Q: Which surface does this nanobody cover on its target, a DUF2383 domain-containing protein from Flavobacteriaceae?

Target: MIHTDETTKETVSTLEGLISILEDGKLGYTNAAEHVENPAIKADFLEYARERALFIVEIQDEINKLGKSTDTSGGGPLGALHRTWIDIKSSFTGGDTEAIINACITGEEAAIEKYKMALEKNELELNQIAVVSKHLNSIENTLAKIKAKKLS

Starting nanobody: QVQLQESGGGLVQAGGSLRLSCAASGRTDSLIVMGWFRQAPGKEREFVAAIPWIVDSTKYVDSVKGRFTISRDNSKNTVYLEMNSLKPEDTAVYYCGATSVGFWGSKVEDLFPYWGQGTQVTVSS

Predicted structure:
Amino acid sequence: MIHTDETTKETVSTLEGLISILEDGKLGYTNAAEHVENPAIKADFLEYARERALFIVEIQDEINKLGKSTDTSGGGPLGALHRTWIDIKSSFTGGDTEAIINACITGEEAAIEKYKMALEKNELELNQIAVVSKHLNSIENTLAKIKAKKLS
Amino acid sequence: QVQLQESGGGLVQAGGSLRLSCAASGRTDSLIVMGWFRQAPGKEREFVAAIPWIVDSTKYVDSVKGRFTISRDNSKNTVYLEMNSLKPEDTAVYYCGATSVGFWGSKVEDLFPYWGQGTQVTVSS
Repeated sequence: MIHTDETTKETVSTLEGLISILEDGKLGYTNAAEHVENPAIKADFLEYARERALFIVEIQDEINKLGKSTDTSGGGPLGALHRTWIDIKSSFTGGDTEAIINACITGEEAAIEKYKMALEKNELELNQIAVVSKHLNSIENTLAKIKAKKLS
Repeated sequence: QVQLQESGGGLVQAGGSLRLSCAASGRTDSLIVMGWFRQAPGKEREFVAAIPWIVDSTKYVDSVKGRFTISRDNSKNTVYLEMNSLKPEDTAVYYCGATSVGFWGSKVEDLFPYWGQGTQVTVSS
């Protein structure tokens, strides 16, 4: 496939948006783990944070492949101003496990939406489609596990 | 382990249509992306179309856009390729491929660890 400079910039922007939501999720799970007392839930949240860190690396690798195919000087990117997980920290101060779980559910639902939008834009090449789809499957599974904690 | 079985190939005249099917069995709960590839005699296998398992977004090689449609039926663990306006250059063995949750790779052939045995499509003029 022949990539234009405009198409590559759109793809990189989309992938950077996924990194932003993944960074929010990594921080969110790290903070959630600090505030829950149940050791099994704490271990799960730390595992989910580590998984988000891995996902970030995988997206960065895809961006690097695209960056090597362009000679554009980057502008000064401004980080995302709105954060899907931004309200989670305020929920953690009370140590309320149910509030923490609900915040994680909200954050994961936003991440899933962002991932689905990325796939639906039809800007991604096959390699990126595979990586992004793998992440989406894992995040959906994590959401199901978190919802199950709420019901137990 | 995922097993893939293609069907629906055959001989068709230029301008005609065919519908290929690929049924998945085994650990189908691990499926992430399914796709179609083709290999003409003396050529390397090339990508044709792909569809993620949980969204309806599709990707096509430019030479088939507007003529081929990939779709899926999750209840049957099956992906389809509807091929219209067929040309002699579409003649090839068509392979179904699948990616699963354990996947990690940097090349296209490494992206799809599971393959069917192929089905022949022949388009005569």

A: Mainly two helices and their connecting loop, from target K116 to E140, mixing hydrophobic and charged side chains. Numbering is sequential along each chain, not an antibody scheme. All structures and binding effects here are model predictions, and experiments might disagree.

Q: The starting nanobody is our template, the best design so far. In the first trial, would P to L at position 52 hurt its grip?

A: Yes, predicted binding weakens sharply. Binder P52, in CDR2, only grazes target I129 and S133, and the variant has no reliable pose. Proline may shape the loop, but the contacts leave the cause unclear.

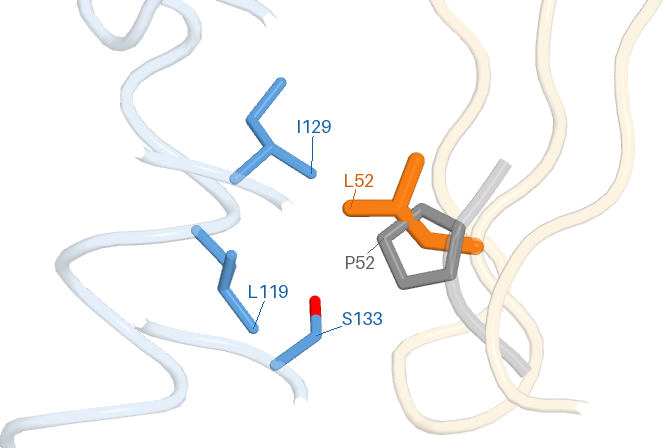
P to L at position 52 near target L119, I129 and S133, with the old side chain gray, the new orange and target residues blue. The close-ups each come from a single predicted structure, whose polar contacts are dashed; the text follows the consensus of the predictions, so the two can differ.

Q: Suppose we swap in I to V at position 54, F to L at 103 and L to I at 111. An upgrade?

A: No, a predicted downgrade. In CDR2, the shorter V54 hardly reaches target L136. In CDR3, L103 loses the backbone hydrogen bond to target K134, while I111 adds target L126 to its N127 contact. The losses seem to outweigh that gain.

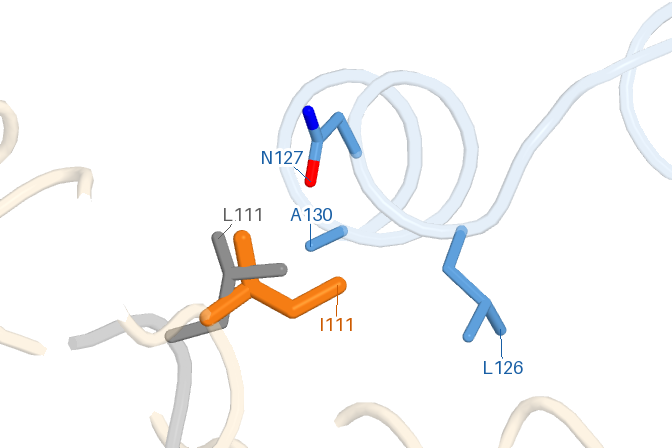
L to I at position 111, with target L126, N127 and A130.

Q: Does K to M at position 59 raise, lower or preserve binding?

A: It lowers predicted binding greatly, leaving no dependable pose. Binder K59, in CDR2, hydrogen-bonds to the target's L124 backbone, forms a salt bridge with E125 and rests against I129. Methionine lacks the charged tip, which probably matters here.

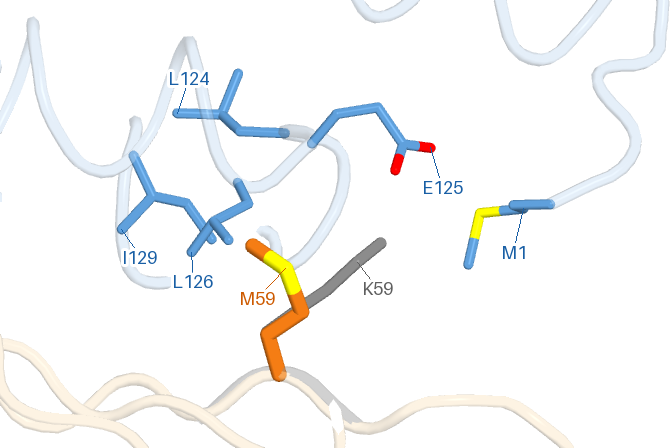
K to M at position 59, overlaid on the template's pose, with target L124, E125, L126 and I129.

Q: Do I to P at position 54, S to K at 57 and F to I at 103 leave binding intact?

A: No, they badly impair modelled binding. The original residues contact target L136 and hydrogen-bond to L119 and K134; the variant finds no convincing placement. Proline could distort CDR2, or lysine crowd the target, but neither is tested alone.

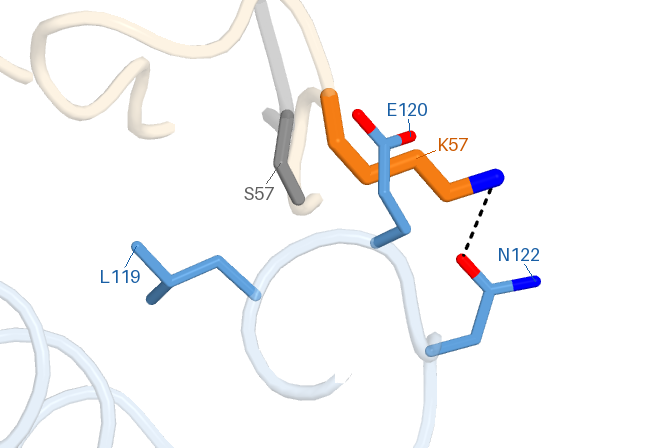
S to K at position 57, with target L119, E120 and N122.

Q: Are I to H at position 32, W to L at 104 and V to S at 108 harmful or helpful?

A: Very harmful, by prediction. Binder I32, in CDR1, lies against target S133, K134 and N137. In CDR3, W104 meets target E58 and V108 skims L126 and N127. All become smaller or more polar, and the pose turns uncertain, with no single edit to blame.

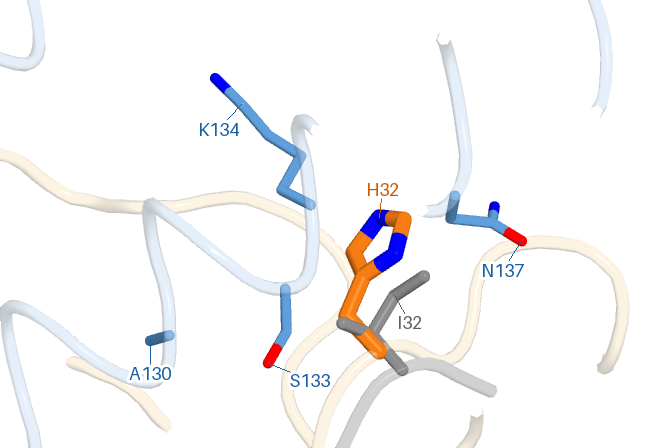
I to H at position 32, with target A130, S133, K134 and N137.

Q: Would W to A at position 104 hurt the grip?

A: No, it is predicted to improve it. Binder W104 leans on target E58, whereas alanine makes no lasting contact. A bulky ring beside that acidic residue may cost more than it contributes. This becomes the template.

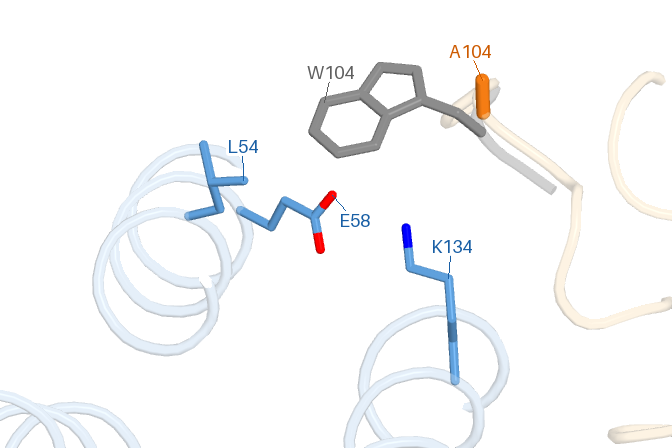
W to A at position 104, with target L54, E58 and K134.

Q: Would K to L at position 59, L to A at 111 and F to I at 112 be an upgrade?

A: No, the prediction is a downgrade. Binder L59 contacts target L126 and I129 but gives up lysine's polar bonds. In CDR3, A111 and I112 loosen their hold on target N127 and L126 respectively. A pose survives without lysine, though lost bonding and packing plausibly weaken it.

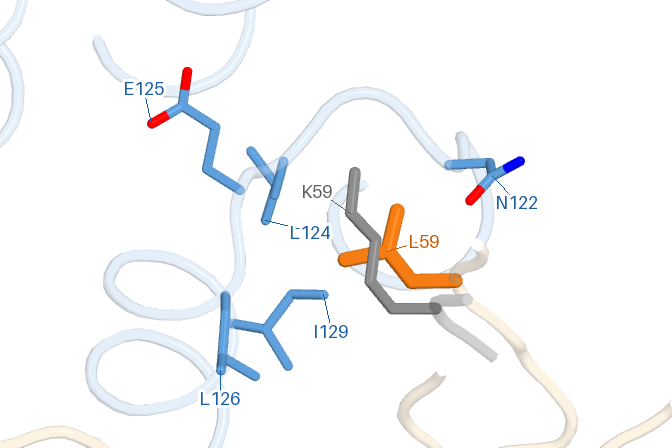
K to L at position 59, with target L124, E125, L126 and I129.

Q: Do P to Q at position 52, K to E at 59 and V to H at 101 raise, lower or preserve binding?

A: They lower expected binding steeply, and no trustworthy pose emerges. Glutamate at binder 59 could repel target E125. But P52 also goes, as does CDR3's V101, which sits against target N137, so the cause is unresolved.

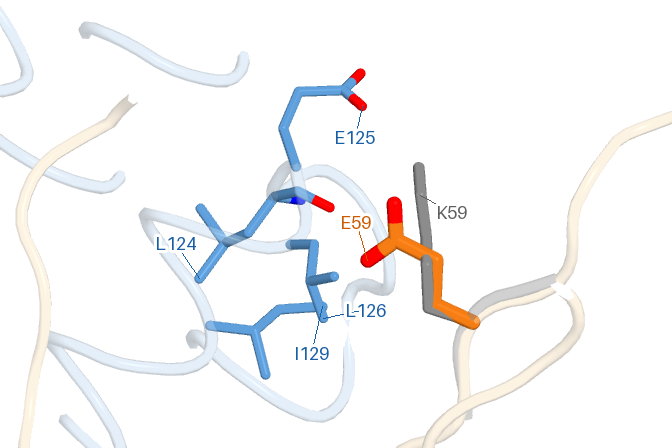
K to E at position 59, overlaid on the template's pose, with target L124, E125, L126 and I129.

Q: Do I to L at position 32, I to Q at 54 and S to D at 106 leave binding intact?

A: Yes, and predicted binding improves. Binder L32 touches target S133 as well as K134 and N137. Q54 keeps target L136 and trades N137 for a hydrogen bond to E140. In CDR3, where serine only brushes target K65, D106 forms a salt bridge, plus a backbone hydrogen bond to N127, despite nearby acidic E62. Binder F103 also gains target V131. Better polar pairing may explain the gain, and all three edits enter the template.

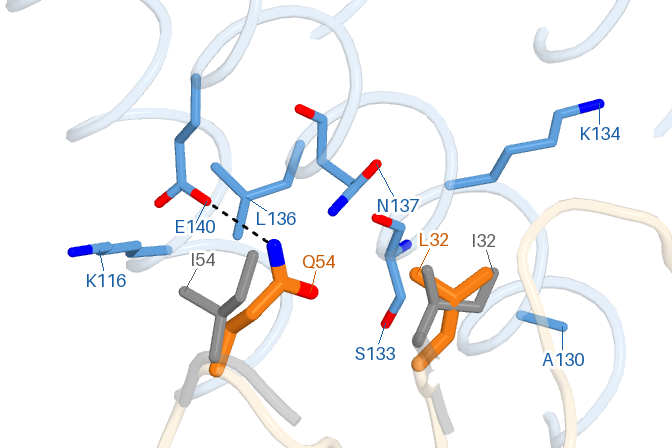
I to L at position 32 and I to Q at 54, with target S133, K134, L136, N137 and E140.

Q: Is F to D at position 103 harmful or helpful?

A: Harmful, in the model. Binder F103 covers target A130, V131 and K134, while aspartate holds none of them. Although binder L111 picks up target L126, this patch appears to prefer a large hydrophobic group.

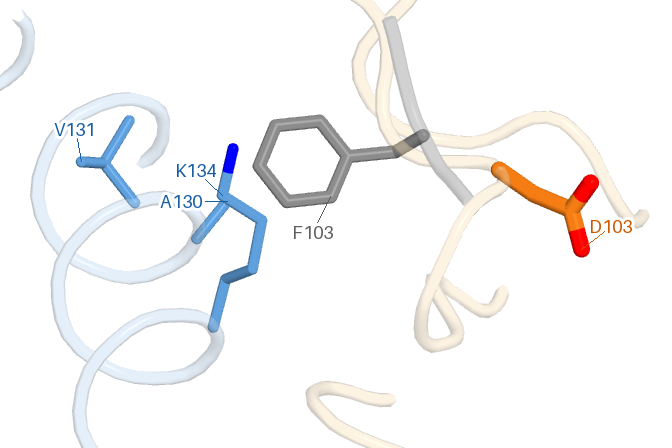
F to D at position 103, with target A130, V131 and K134.

Q: Would V to L at position 33, S to A at 57 and D to L at 106 hurt the grip?

A: No, predicted binding holds steady. In CDR1, L33 settles against target I129, which valine only skims. A57 loses the hydrogen bond to target L119, and L106 sheds both its polar bonds and the like-charge encounter with E62. Target L126 exchanges binder F112 for L111. These changes may cancel, and the template stays.

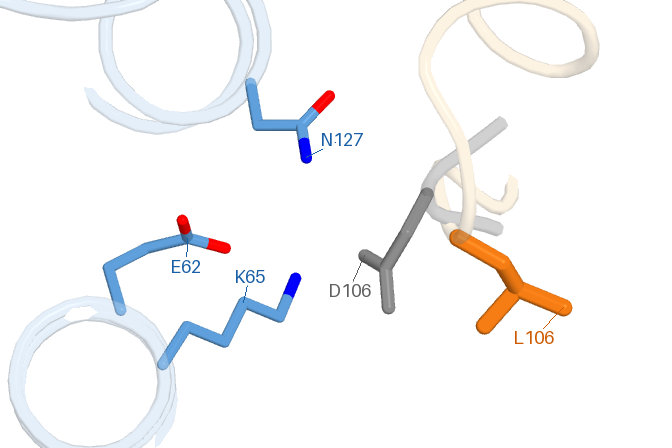
D to L at position 106, with target E62, K65 and N127.

Q: Suppose we try V to K at position 33, S to K at 57 and F to M at 103. An upgrade?

A: No, a large predicted downgrade, with no credible pose. The lysines bring long, charged chains to sites beside target I129 and L119, perhaps too confined for them. Methionine also removes the ring over target V131, so blame cannot be assigned.

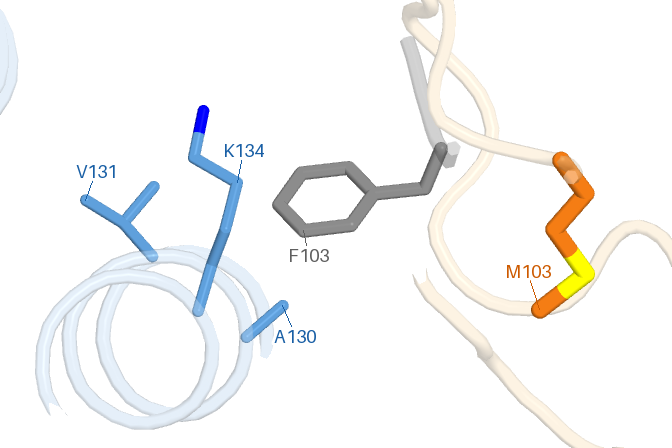
F to M at position 103, overlaid on the template's pose, with target A130, V131 and K134.

Q: Do V to N at position 55, K to Q at 59 and D to Q at 106 raise, lower or preserve binding?

A: They lower computed binding severely, leaving the placement uncertain. In CDR2, asparagine replaces valine's hydrophobic contact with target K116 and L119. The glutamines remove the charged groups facing target L124 and K65. Any of these could contribute.

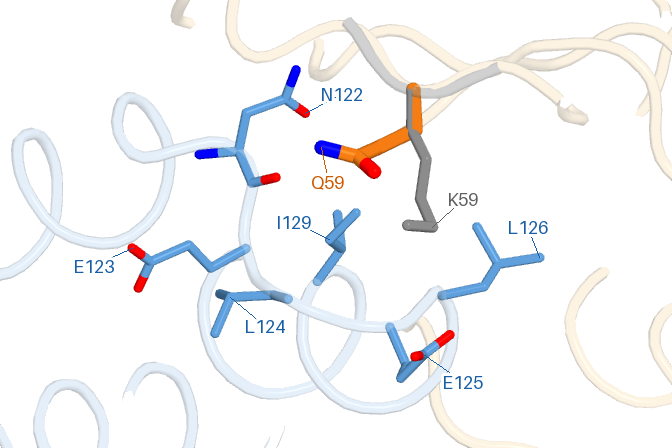
K to Q at position 59, overlaid on the template's pose, with target L124, E125, L126 and I129.

Q: Do F to W at position 103, D to L at 106 and F to M at 112 leave binding intact?

A: No, they impair predicted binding. Binder W103 keeps target A130 and V131 but loses K134, and L106 drops the K65 salt bridge. M112 scarcely reaches target L126, though binder L111 gains it. Since L106 also appears in a neutral trial, the phenylalanine replacements are tentative suspects.

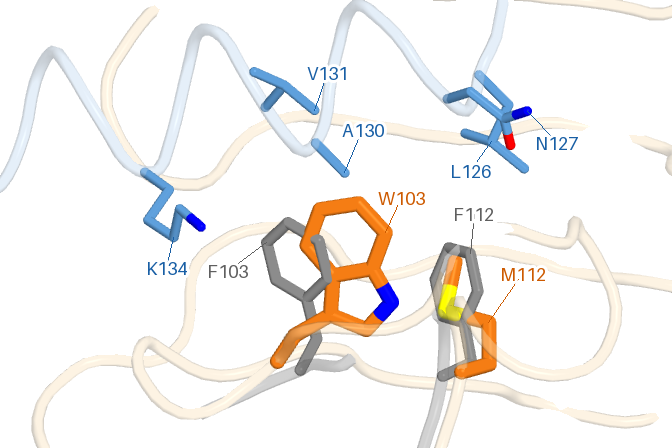
F to W at position 103 and F to M at 112, with target L126, A130, V131 and K134.

Q: Are T to I at position 99, E to L at 109 and P to D at 113 harmful or helpful?

A: Helpful, the model predicts. Among these CDR3 edits, isoleucine fits against target A130, which threonine hardly meets. Positions 109 and 113 have no stable contact before or after. Binder V55 gains target E120, and L111 gains target L126. Closer packing or a changed loop shape may be responsible, and all three join the template.

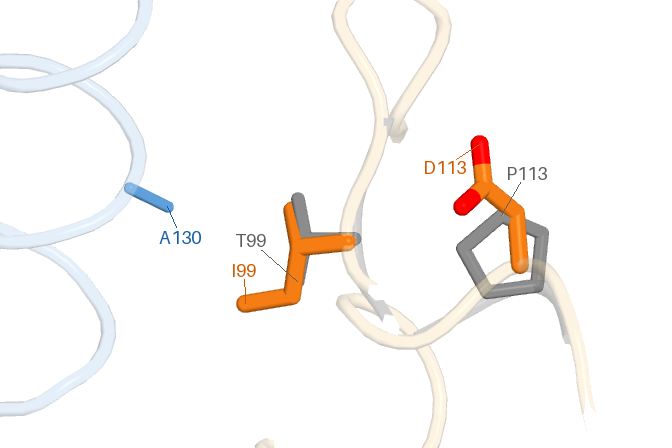
T to I at position 99 and P to D at 113, with target A130.

Q: Would P to I at position 52, S to A at 57 and G to R at 102 hurt the grip?

A: No, expected binding is about the same. Binder I52 nestles against target L119 and I129, so proline is not indispensable. A57 loses its L119 hydrogen bond, and CDR3's R102 finds no steady partner. Binder Q54 switches its hydrogen bond from target E140 to the S133 backbone, and V101's backbone bonds to target K134. The exchanges seem to balance, so the template stays.

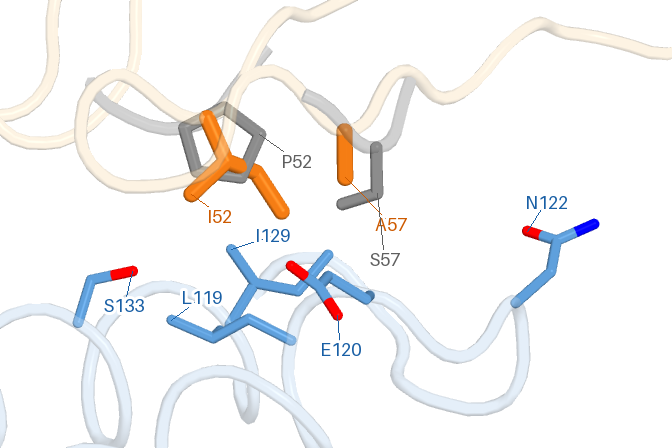
P to I at position 52 and S to A at 57, with target L119, E120, I129 and S133.

Q: Which design is best overall?

A: The one carrying L32, Q54, I99, A104, D106, L109 and D113. It is predicted to bind far better than the start, with a confidently modelled interface.

Final nanobody: QVQLQESGGGLVQAGGSLRLSCAASGRTDSLLVMGWFRQAPGKEREFVAAIPWQVDSTKYVDSVKGRFTISRDNSKNTVYLEMNSLKPEDTAVYYCGAISVGFAGDKVLDLFDYWGQGTQVTVSS

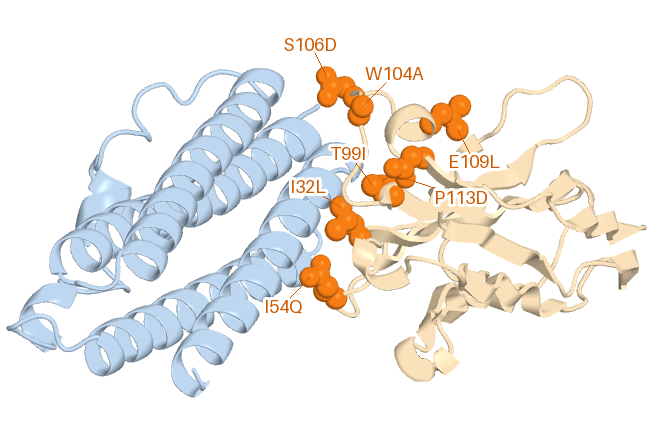
The final complex, target pale blue and binder pale orange, with side chains that differ from the start as orange spheres.

Q: What does this target want from a binder?

A: The predictions favor hydrophobic cover along its helices: binder F103 over target A130, V131 and K134; I99 on A130; L32 by S133 and N137; V55 on L119; and L111, F112 and framework F47 around L126.

They also favor polar partners, above all binder K59 at the target's L124 backbone and E125. Binder Q54 pairs with target E140, S57 with L119 and D106 with K65, though each of these bonds disappears in a neutral trial.

Single edits argue against tryptophan at binder position 104, where alanine does better, and against aspartate at 103, methionine at 59 and leucine at 52. Lysine at 57 also looks unfavorable, but only ever appears alongside other edits.